A phenylalanine projecting from a helix gave this site its character, forming a hydrophobic patch edged by arginines and a lysine. The target was an Hpt domain-containing protein from Eubacteriales, and the binder was a nanobody. All structures here were computed, and each effect on binding was a judgment from a predicted interface, never a measurement.

Target sequence: MEFKEVIGHINLDENAVLERFSGNRALMERFIRKFPEDKTYMELCAAVDANDAEEILRAAHTLKGVTANLGLQMLYADCSKMVEDLRADRDQAVQENFARISKEYQSVVGWLSRLG

Starting nanobody: QVQLQESGGGLVQAGGSLRLSCAASGSIADFFAVGWYRQAPGKQRELVAAIFINGFIFYANSVKGRFTISRDNAANTVYLQMNSLKPEDTAVYYCNVLGLDDPPENYRYWGQGTQVTVSS

Co-folded model of the target and the binder:
């Protein structure tokens, strides 16, 4: 699948992301292709499994920042909600927030796996 | 709010070496990317090298094999080792950080630049 077709399915804001890479499209594409290899999501999974609220916040905040910089808008919004709820001491929302993050992450990774 | 201070620029003969440093005031706990840009007179600013949060390192083709970017986490400092310098490397070199906090419009931080001049 072509790069433009794939990023259309994951609602990636290509122009905003390209600016972060100073107009270097090849670098931008290489970095987006490597997102499924980013360990931050697995760190979040482990933290949720351990019920470690402090580590959940750290990993979710990191994933929020990574997704913001890569223009992964829906995943960014899901991570933002997790961070917001944890900072407001709404720890009981973690499982609902993680379910949304996990679903969106799997969708993004599924689409990115279709790149040629 | 992060402030960046570059140092290590100067005048060097072709074939020589310089090491640029970029120290952050305040803590950079997390970053998406940190790197070095350069701008020669009459040219657009170009990315020279960057370290990304996932450990990926980028080099522009014009500097591969000659420049090495590195980071000292304890010192909150990023370095650019520049070897085998050429006159075409003459430029103002800028440190740049992309942070992880809040929406993208205000996460890019620049230093004031340091001049590198390579004489033949």
């Amino acid at each position: 699948m072509e790069f433009k077709e794939v990023i259309g399915h994951i609602n990636l804001d290509e122009n905003a992301v390209l600016e972060r890479f100073s107009g270097n499209r090849a670098l931008m594409e290489r970095f987006i292709r490597k997102f499924p290899e980013d360990k931050t999501y697995m760190e979040l999974c482990a933290a949720v499994d351990a019920n470690d609220a402090e580590e959940i916040l750290r990993a979710a905040h990191t994933l929020k920042g990574v997704t913001a910089n890569l223009g992964l808008q829906m995943l960014y919004a899901d991570c933002s909600k997790m961070v917001e709820d944890l900072r407001a001491d709404r720890d009981q929302a973690v499982q609902e927030n993680f379910a949304r993050i996990s679903k969106e992450y799997q969708s993004v990774v599924g689409w990115l796996s279709r790149l040629g | 709010q992060v402030q960046l201070q570059e140092s290590g620029g100067g005048l060097v003969q072709a074939g020589g070496s310089l090491r640029l440093s970029c120290a952050a005031s305040g803590s950079i706990a997390d970053f998406f990317a940190v790197g070095w840009y350069r701008q020669a007179p009459g040219k657009q600013r170009e990315l020279v090298a960057a370290i990304f949060i996932n450990g990926f390192i980028f080099y522009a083709n014009s500097v591969k094999g000659r420049f090495t970017i590195s980071r000292d986490n304890a010192a909150n400092t990023v370095y650019l080792q520049m070897n085998s310098l050429k006159p075409e490397d003459t430029a103002v070199y800028y440190c740049n950080v992309l942070g992880l906090d809040d929406p993208p419009e205000n996460y890019r931080y620049w230093g004031q630049g340091t001049q590198v001049t390579v004489s033949s």

Numbering ran sequentially along each chain, with no antibody scheme. That phenylalanine, target F31, formed its patch with F21, L27 and V66, and the nanobody covered it with CDR1 and CDR2. CDR3 reached target E19 and R20 on one helix and H61 through N69 on another. Each variant was compared with its parent, the best design up to that point.

## Variant 1: L98I

Binder L98, in CDR3, rested against target R20. Replacing it with isoleucine was expected to help binding, and the variant became the parent. I98 kept the R20 contact, while binder Y107 gained a hydrogen bond to target E19 and packed against E19 and R20. The β-branched side chain may have steadied the loop in a shape that brought Y107 to the surface.

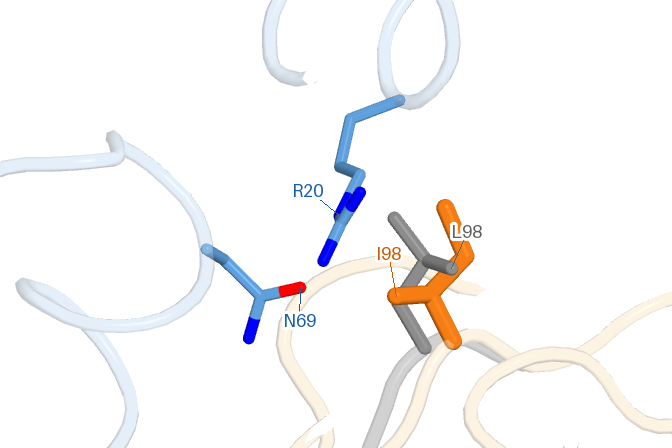
L98I beside target R20 and N69, with the old side chain in gray, the new one in orange and target residues in blue. Each close-up shows one of several predicted models, with close polar atoms joined by dashes; some don't hold up in repeat predictions, and the text doesn't count them.

## Variant 2: F32N

In CDR1, F32 nestled among target R20, F21, F31, N69 and L70. Asparagine here was expected to hurt badly. No reliable pose emerged, probably because a small polar amide could not replace a ring in such hydrophobic surroundings.

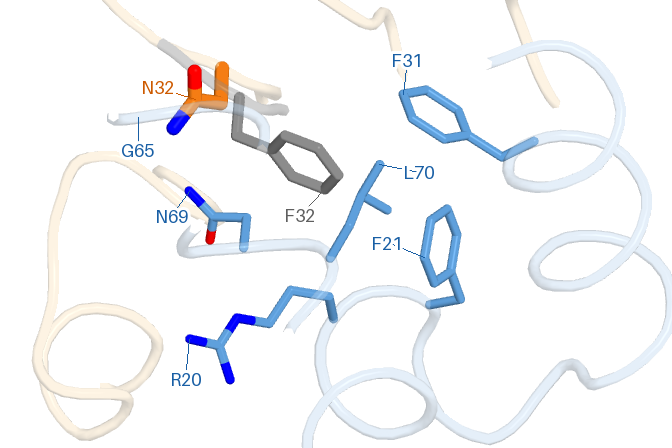
F32N laid onto the parent's pose, near target F21, F31, N69 and L70.

## Variant 3: I53L/I98V/Y107H/R108I

Binder I53, in CDR2, touched target V66, and I98 touched R20. In CDR3, Y107 packed on E19 and R20 and hydrogen-bonded to E19, while R108 held E19 by a salt bridge and a backbone hydrogen bond. The set was expected to hurt severely. L53 and V98 only grazed the target, and H107 and I108 made no stable contact. Losing the hold on E19 was a plausible cause, though no substitution was isolated.

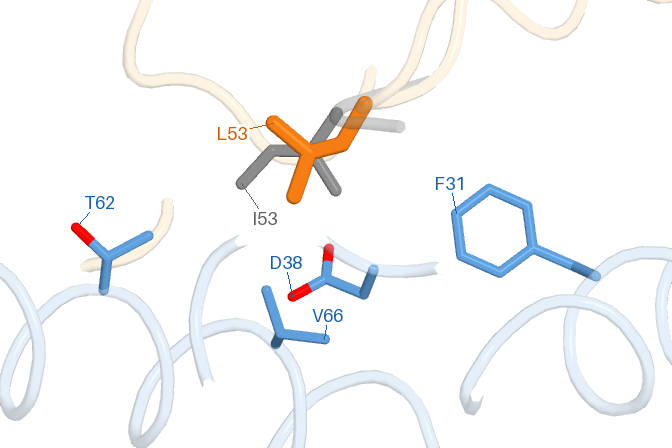
I53L with target F31, D38, T62 and V66.

## Variant 4: F32N/F52H

This variant changed both F32, on the hydrophobic patch, and CDR2's F52, which lay against target F21, L27 and F31. The pair was expected to hurt greatly, and the binder could not be placed with confidence. Since F32N had done as much alone, little could be learned about H52.

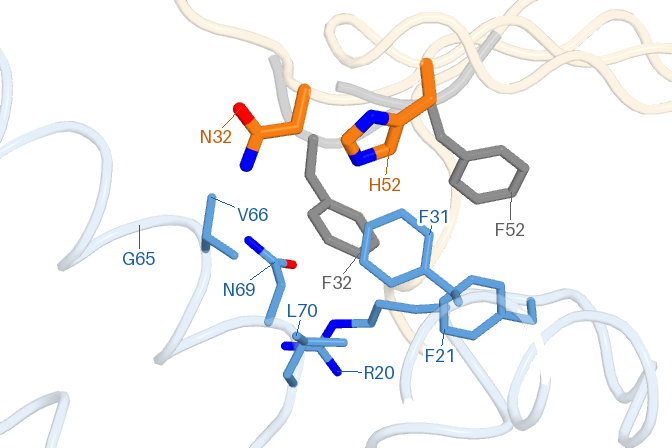
F32N/F52H laid onto the parent's pose, around target F21, F31 and V66.

## Variant 5: F52G/N54D/F56L/F58N

All four substitutions fell in CDR2, where F52 covered target F21, L27 and F31, N54 touched F31, F56 touched R30 and F58 touched L27. Together they were expected to hurt a great deal. G52 scarcely reached F31, and D54 sat near the like charge of target D38. L56 packed on R30, F31 and K34, and N58 on L27 and R30, but these contacts apparently could not offset the missing rings and likely repulsion.

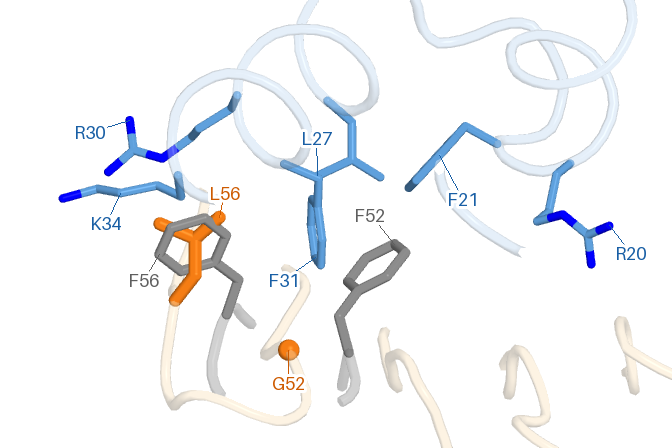
F56L and F52G against target F21, L27, R30, F31 and K34.

## Variant 6: I53Y/N54Y/L100E/R108Y

In the parent, I53 met target V66, N54 met F31, CDR3's L100 lay over G65 and V66, and R108 paired with E19. This combination was expected to hurt heavily. With no dependable pose, the cause stayed open: the tyrosines might have crowded CDR2, a charge had replaced a hydrophobic contact, and the E19 salt bridge was no longer possible.

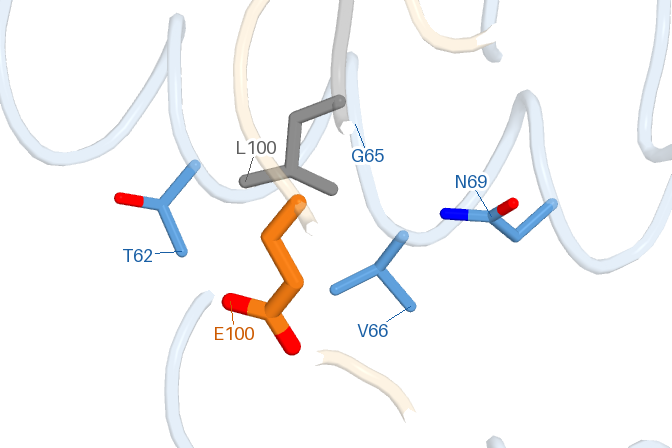
L100E near target T62, G65, V66 and N69.

## Variant 7: L100Y/D102G

Binder L100 covered target G65 and V66, and nearby D102 formed a salt bridge with K64. Changing both was expected to hurt sharply. The prediction settled on no convincing pose. Tyrosine may have fitted poorly against the helix, while glycine removed a charge and could have loosened CDR3.

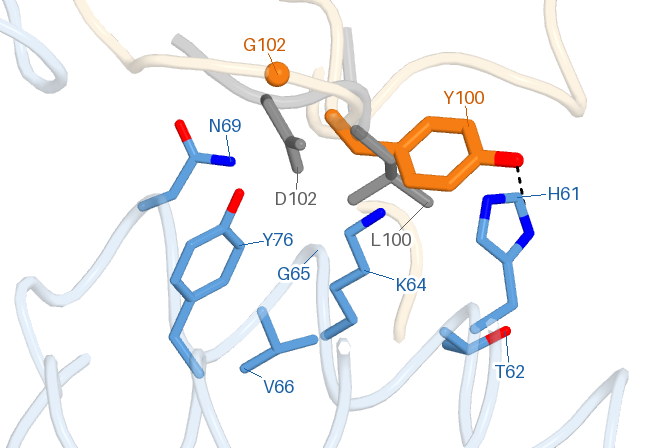
L100Y/D102G beside target K64, G65, V66 and Y76.

## Variant 8: F52W/Y107F

Binder F52 contacted target F21, L27 and F31, while Y107 packed on E19 and R20 and hydrogen-bonded to E19. These aromatic exchanges were expected to leave binding about the same, so the parent stayed. Both new rings kept the old packing partners. F107 lacked the hydrogen bond, but binder R108 gained one to target S22. Preserved packing probably explained the tolerance, although opposing effects could have canceled.

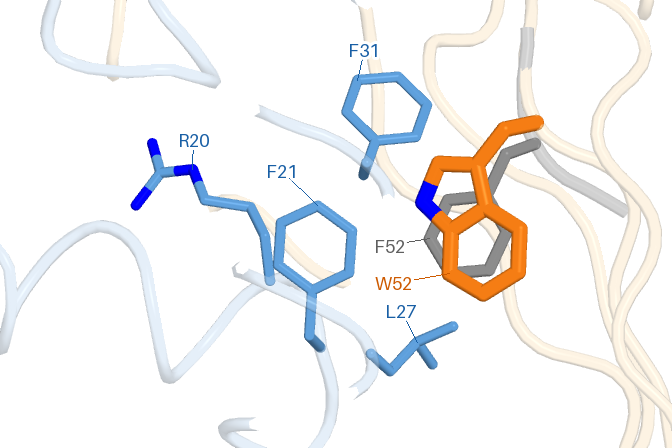
F52W among target R20, F21, L27 and F31.

## Variant 9: F56M/D101E

Binder F56 leaned on target R30, and D101 in CDR3 had no consistent contact in this parent. The two substitutions were expected to help substantially, and both were carried forward. M56 spread across L27, R30, F31 and K34, and the backbone of binder I57 gained a hydrogen bond to R30. E101 still lacked a steady partner. Flexible methionine may have fitted between the long basic side chains better than a rigid ring, but it was never tested alone.

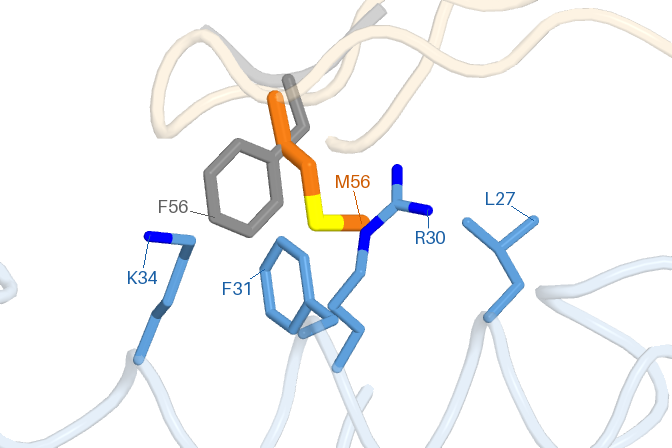
F56M with target L27, R30, F31 and K34.

## Variant 10: L100E/D102K/Y107F/R108K

Within CDR3, L100 lay on target G65, and D102 formed a salt bridge with K64 and a hydrogen bond with Y76. Y107 and R108 both engaged E19 and R20. Altering all four was expected to hurt markedly. The pose shifted: E100 hydrogen-bonded to H61 and F107 kept its packing, but neither lysine found a lasting partner. Reversing the charge facing K64 may have contributed, and K108 did not reproduce arginine's bonds despite its matching charge.

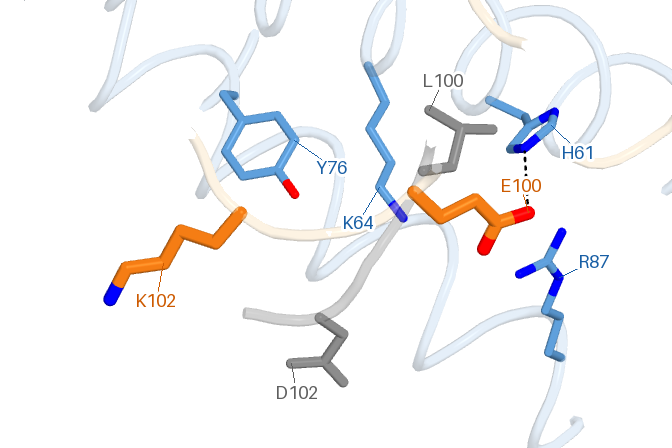
L100E/D102K near target H61, K64, Y76 and R87, with the old binder laid onto the new pose.

## Variant 11: D102S

Here only D102, the partner of target K64 and Y76, was changed. Serine was expected to hurt. It merely brushed A68 and Y76, and elsewhere the binder lost the F32 contact with R20 and the R108 salt bridge with E19. A short, neutral side chain seemingly gave up aspartate's interactions without supplying replacements.

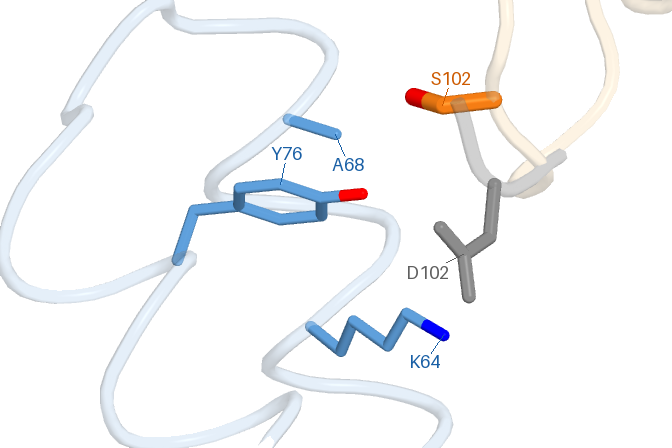
D102S with target K64, A68 and Y76.

## Variant 12: F32H/F52Y

Binder F32 and F52 both pressed against target F21 and F31. Giving them more polar rings was expected to hurt considerably, and no trustworthy pose was found. Aromaticity alone appeared insufficient, perhaps because burying a polar group without a partner is costly. Either substitution could have been responsible.

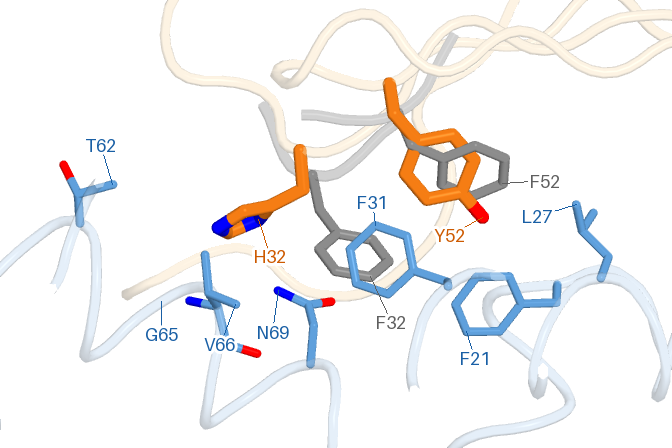
F32H/F52Y laid onto the parent's pose, near target F21, L27, F31 and V66.

## Variant 13: N54L/L100R/D102S/P103L

Binder N54 touched target F31, L100 touched G65, D102 bonded to K64 and Y76, and P103 had no regular contact. The four changes were expected to hurt by a wide margin. L54 packed on F31, K34 and D38, while R100 packed on T62 and G65 and hydrogen-bonded to N69 through the backbone. S102 made only glancing contacts and L103 no steady ones. D102S was already unfavorable, and losing proline may have relaxed the loop, but the contacts did not explain the size of the drop.

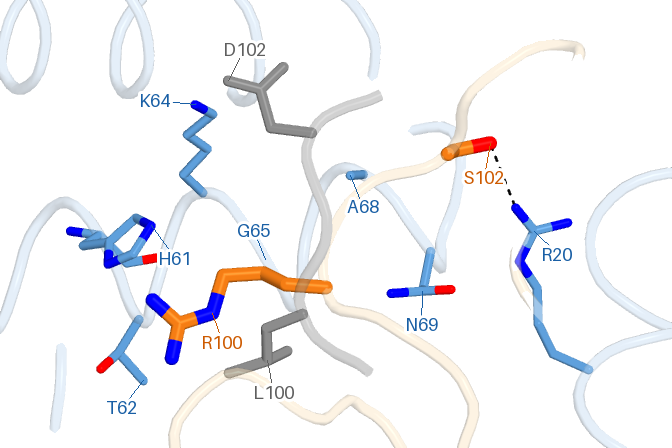
L100R/D102S near target T62, K64, G65, A68 and N69.

## Variant 14: F32Y/D102Y

Tyrosine replaced both F32, which lay against target F21, F31 and their neighbors, and D102, which held K64 and Y76. The result was expected to hurt severely, with no credible pose. A hydroxyl at position 32 may have been hard to accommodate, in keeping with earlier changes there. The effect of Y102 could not be separated.

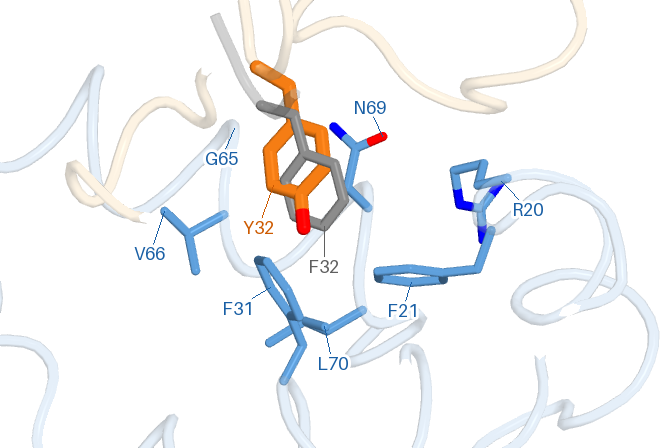
F32Y among target R20, F21, F31, V66 and N69.

## Variant 15: F58R/L100Y/D102P/R108Y

Binder F58 packed on target L27 and L100 on G65, while D102 and R108 made salt bridges to K64 and E19. Replacing them all was expected to hurt greatly. The binder's placement became uncertain, plausibly because both salt bridges were removed as a charge arrived beside hydrophobic L27.

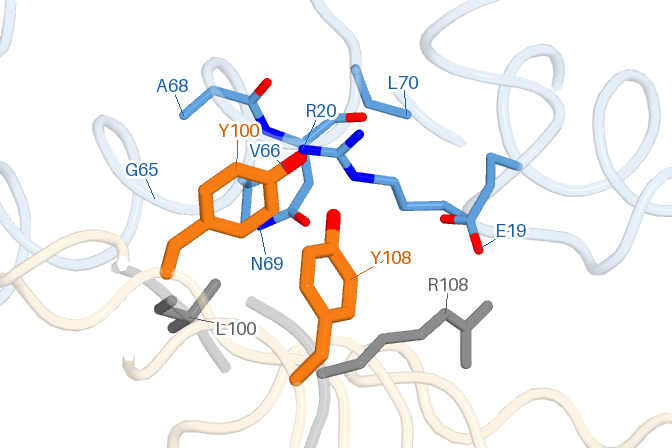
L100Y and R108Y laid onto the parent's pose, near target E19, R20, G65 and V66.

## Variant 16: F32M/I98R

Binder F32 sat on the hydrophobic patch and, like I98, touched target R20. This pair was expected to hurt badly, and it yielded no reliable pose. Methionine kept the hydrophobicity but lacked the flat ring, while R98 would have brought a positive charge toward R20. Either could have disrupted the fit.

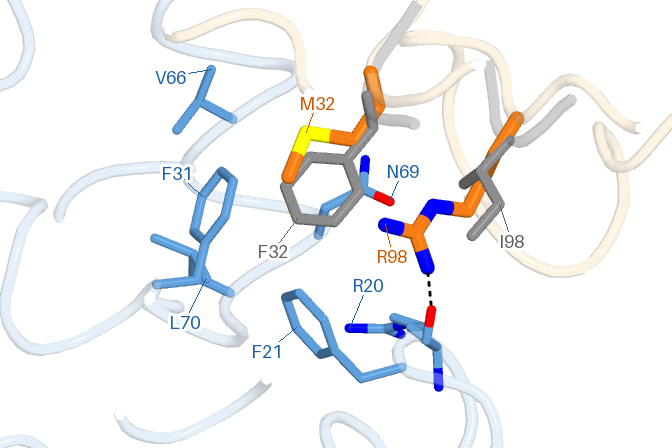
F32M/I98R around target R20, F21, F31 and N69.

## Variant 17: A33T/G99L/D102Y/E105D

Neither A33 in CDR1 nor E105 in CDR3 touched the target steadily. The backbone of G99 hydrogen-bonded to target N69, and D102 held K64 and Y76. These substitutions were expected to help, and all were kept.

Y102 gave up aspartate's partners, instead packing on A68 and hydrogen-bonding to R20 and the A68 backbone. L99 retained the N69 bond and L100 added another through its backbone, while T33 and D105 had no stable contacts. Unlike serine, tyrosine seemed long enough to find new partners, though credit belonged to the group. Its presence here pointed toward F32Y as the trouble in variant 14.

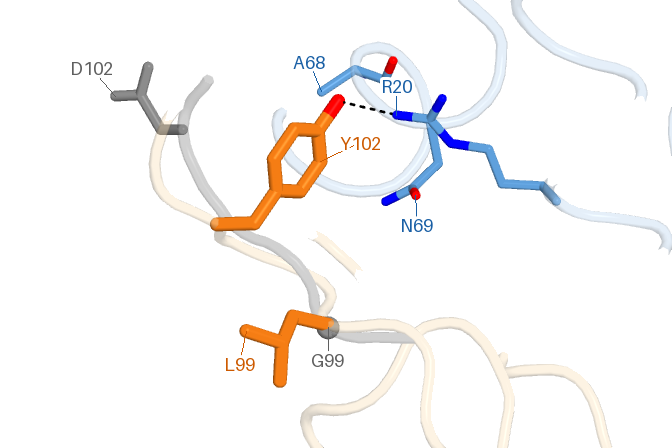
D102Y and G99L beside target R20, A68 and N69, with the old binder laid onto the new pose.

## The resulting design

The best design overall was variant 17, carrying A33T/F56M/L98I/G99L/D101E/D102Y/E105D. Its modeled interface was confident, now including a hydrogen bond from E101 to target H61, and it was predicted to bind far better than the starting nanobody.

Final nanobody: QVQLQESGGGLVQAGGSLRLSCAASGSIADFFTVGWYRQAPGKQRELVAAIFINGMIFYANSVKGRFTISRDNAANTVYLQMNSLKPEDTAVYYCNVILLEYPPDNYRYWGQGTQVTVSS

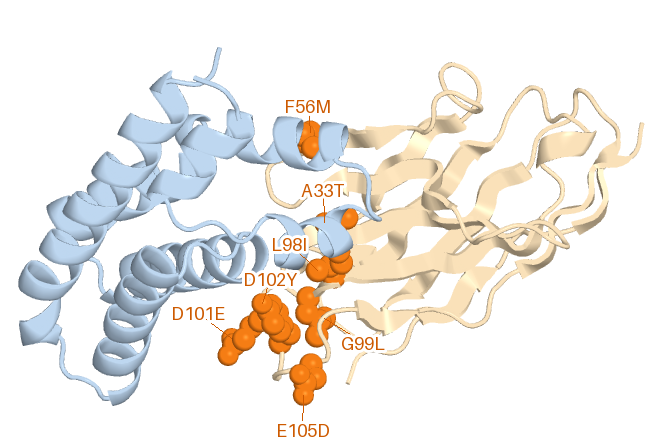
The final complex, with the target in pale blue, the binder in pale orange and side chains that differ from the start as orange spheres.

## What the target wanted

The predictions favored hydrophobic cover for target F21, L27 and F31. Phenylalanine at binder position 32 was the clearest preference, as every variant replacing it lost a confident pose. Position 52 appeared to suit phenylalanine or tryptophan, with F58 covering L27 and flexible methionine at 56 lying along R30 and K34.

In CDR3, they favored isoleucine at 98 against target R20, an aromatic ring at 107 and arginine at 108 facing E19. The backbone at 99 and 100 bonded to N69, with L100 over G65 and V66, although the side chains at 100 and 108 were only changed in combinations. Position 102 seemed to need a side chain that reached a partner, either aspartate to K64 or tyrosine to R20 and A68.

The predictions argued against small or polar residues on the hydrophobic patch and against serine at 102. More tentatively, they disfavored losing the hold on E19 and placing like charges beside target R20, D38 or K64.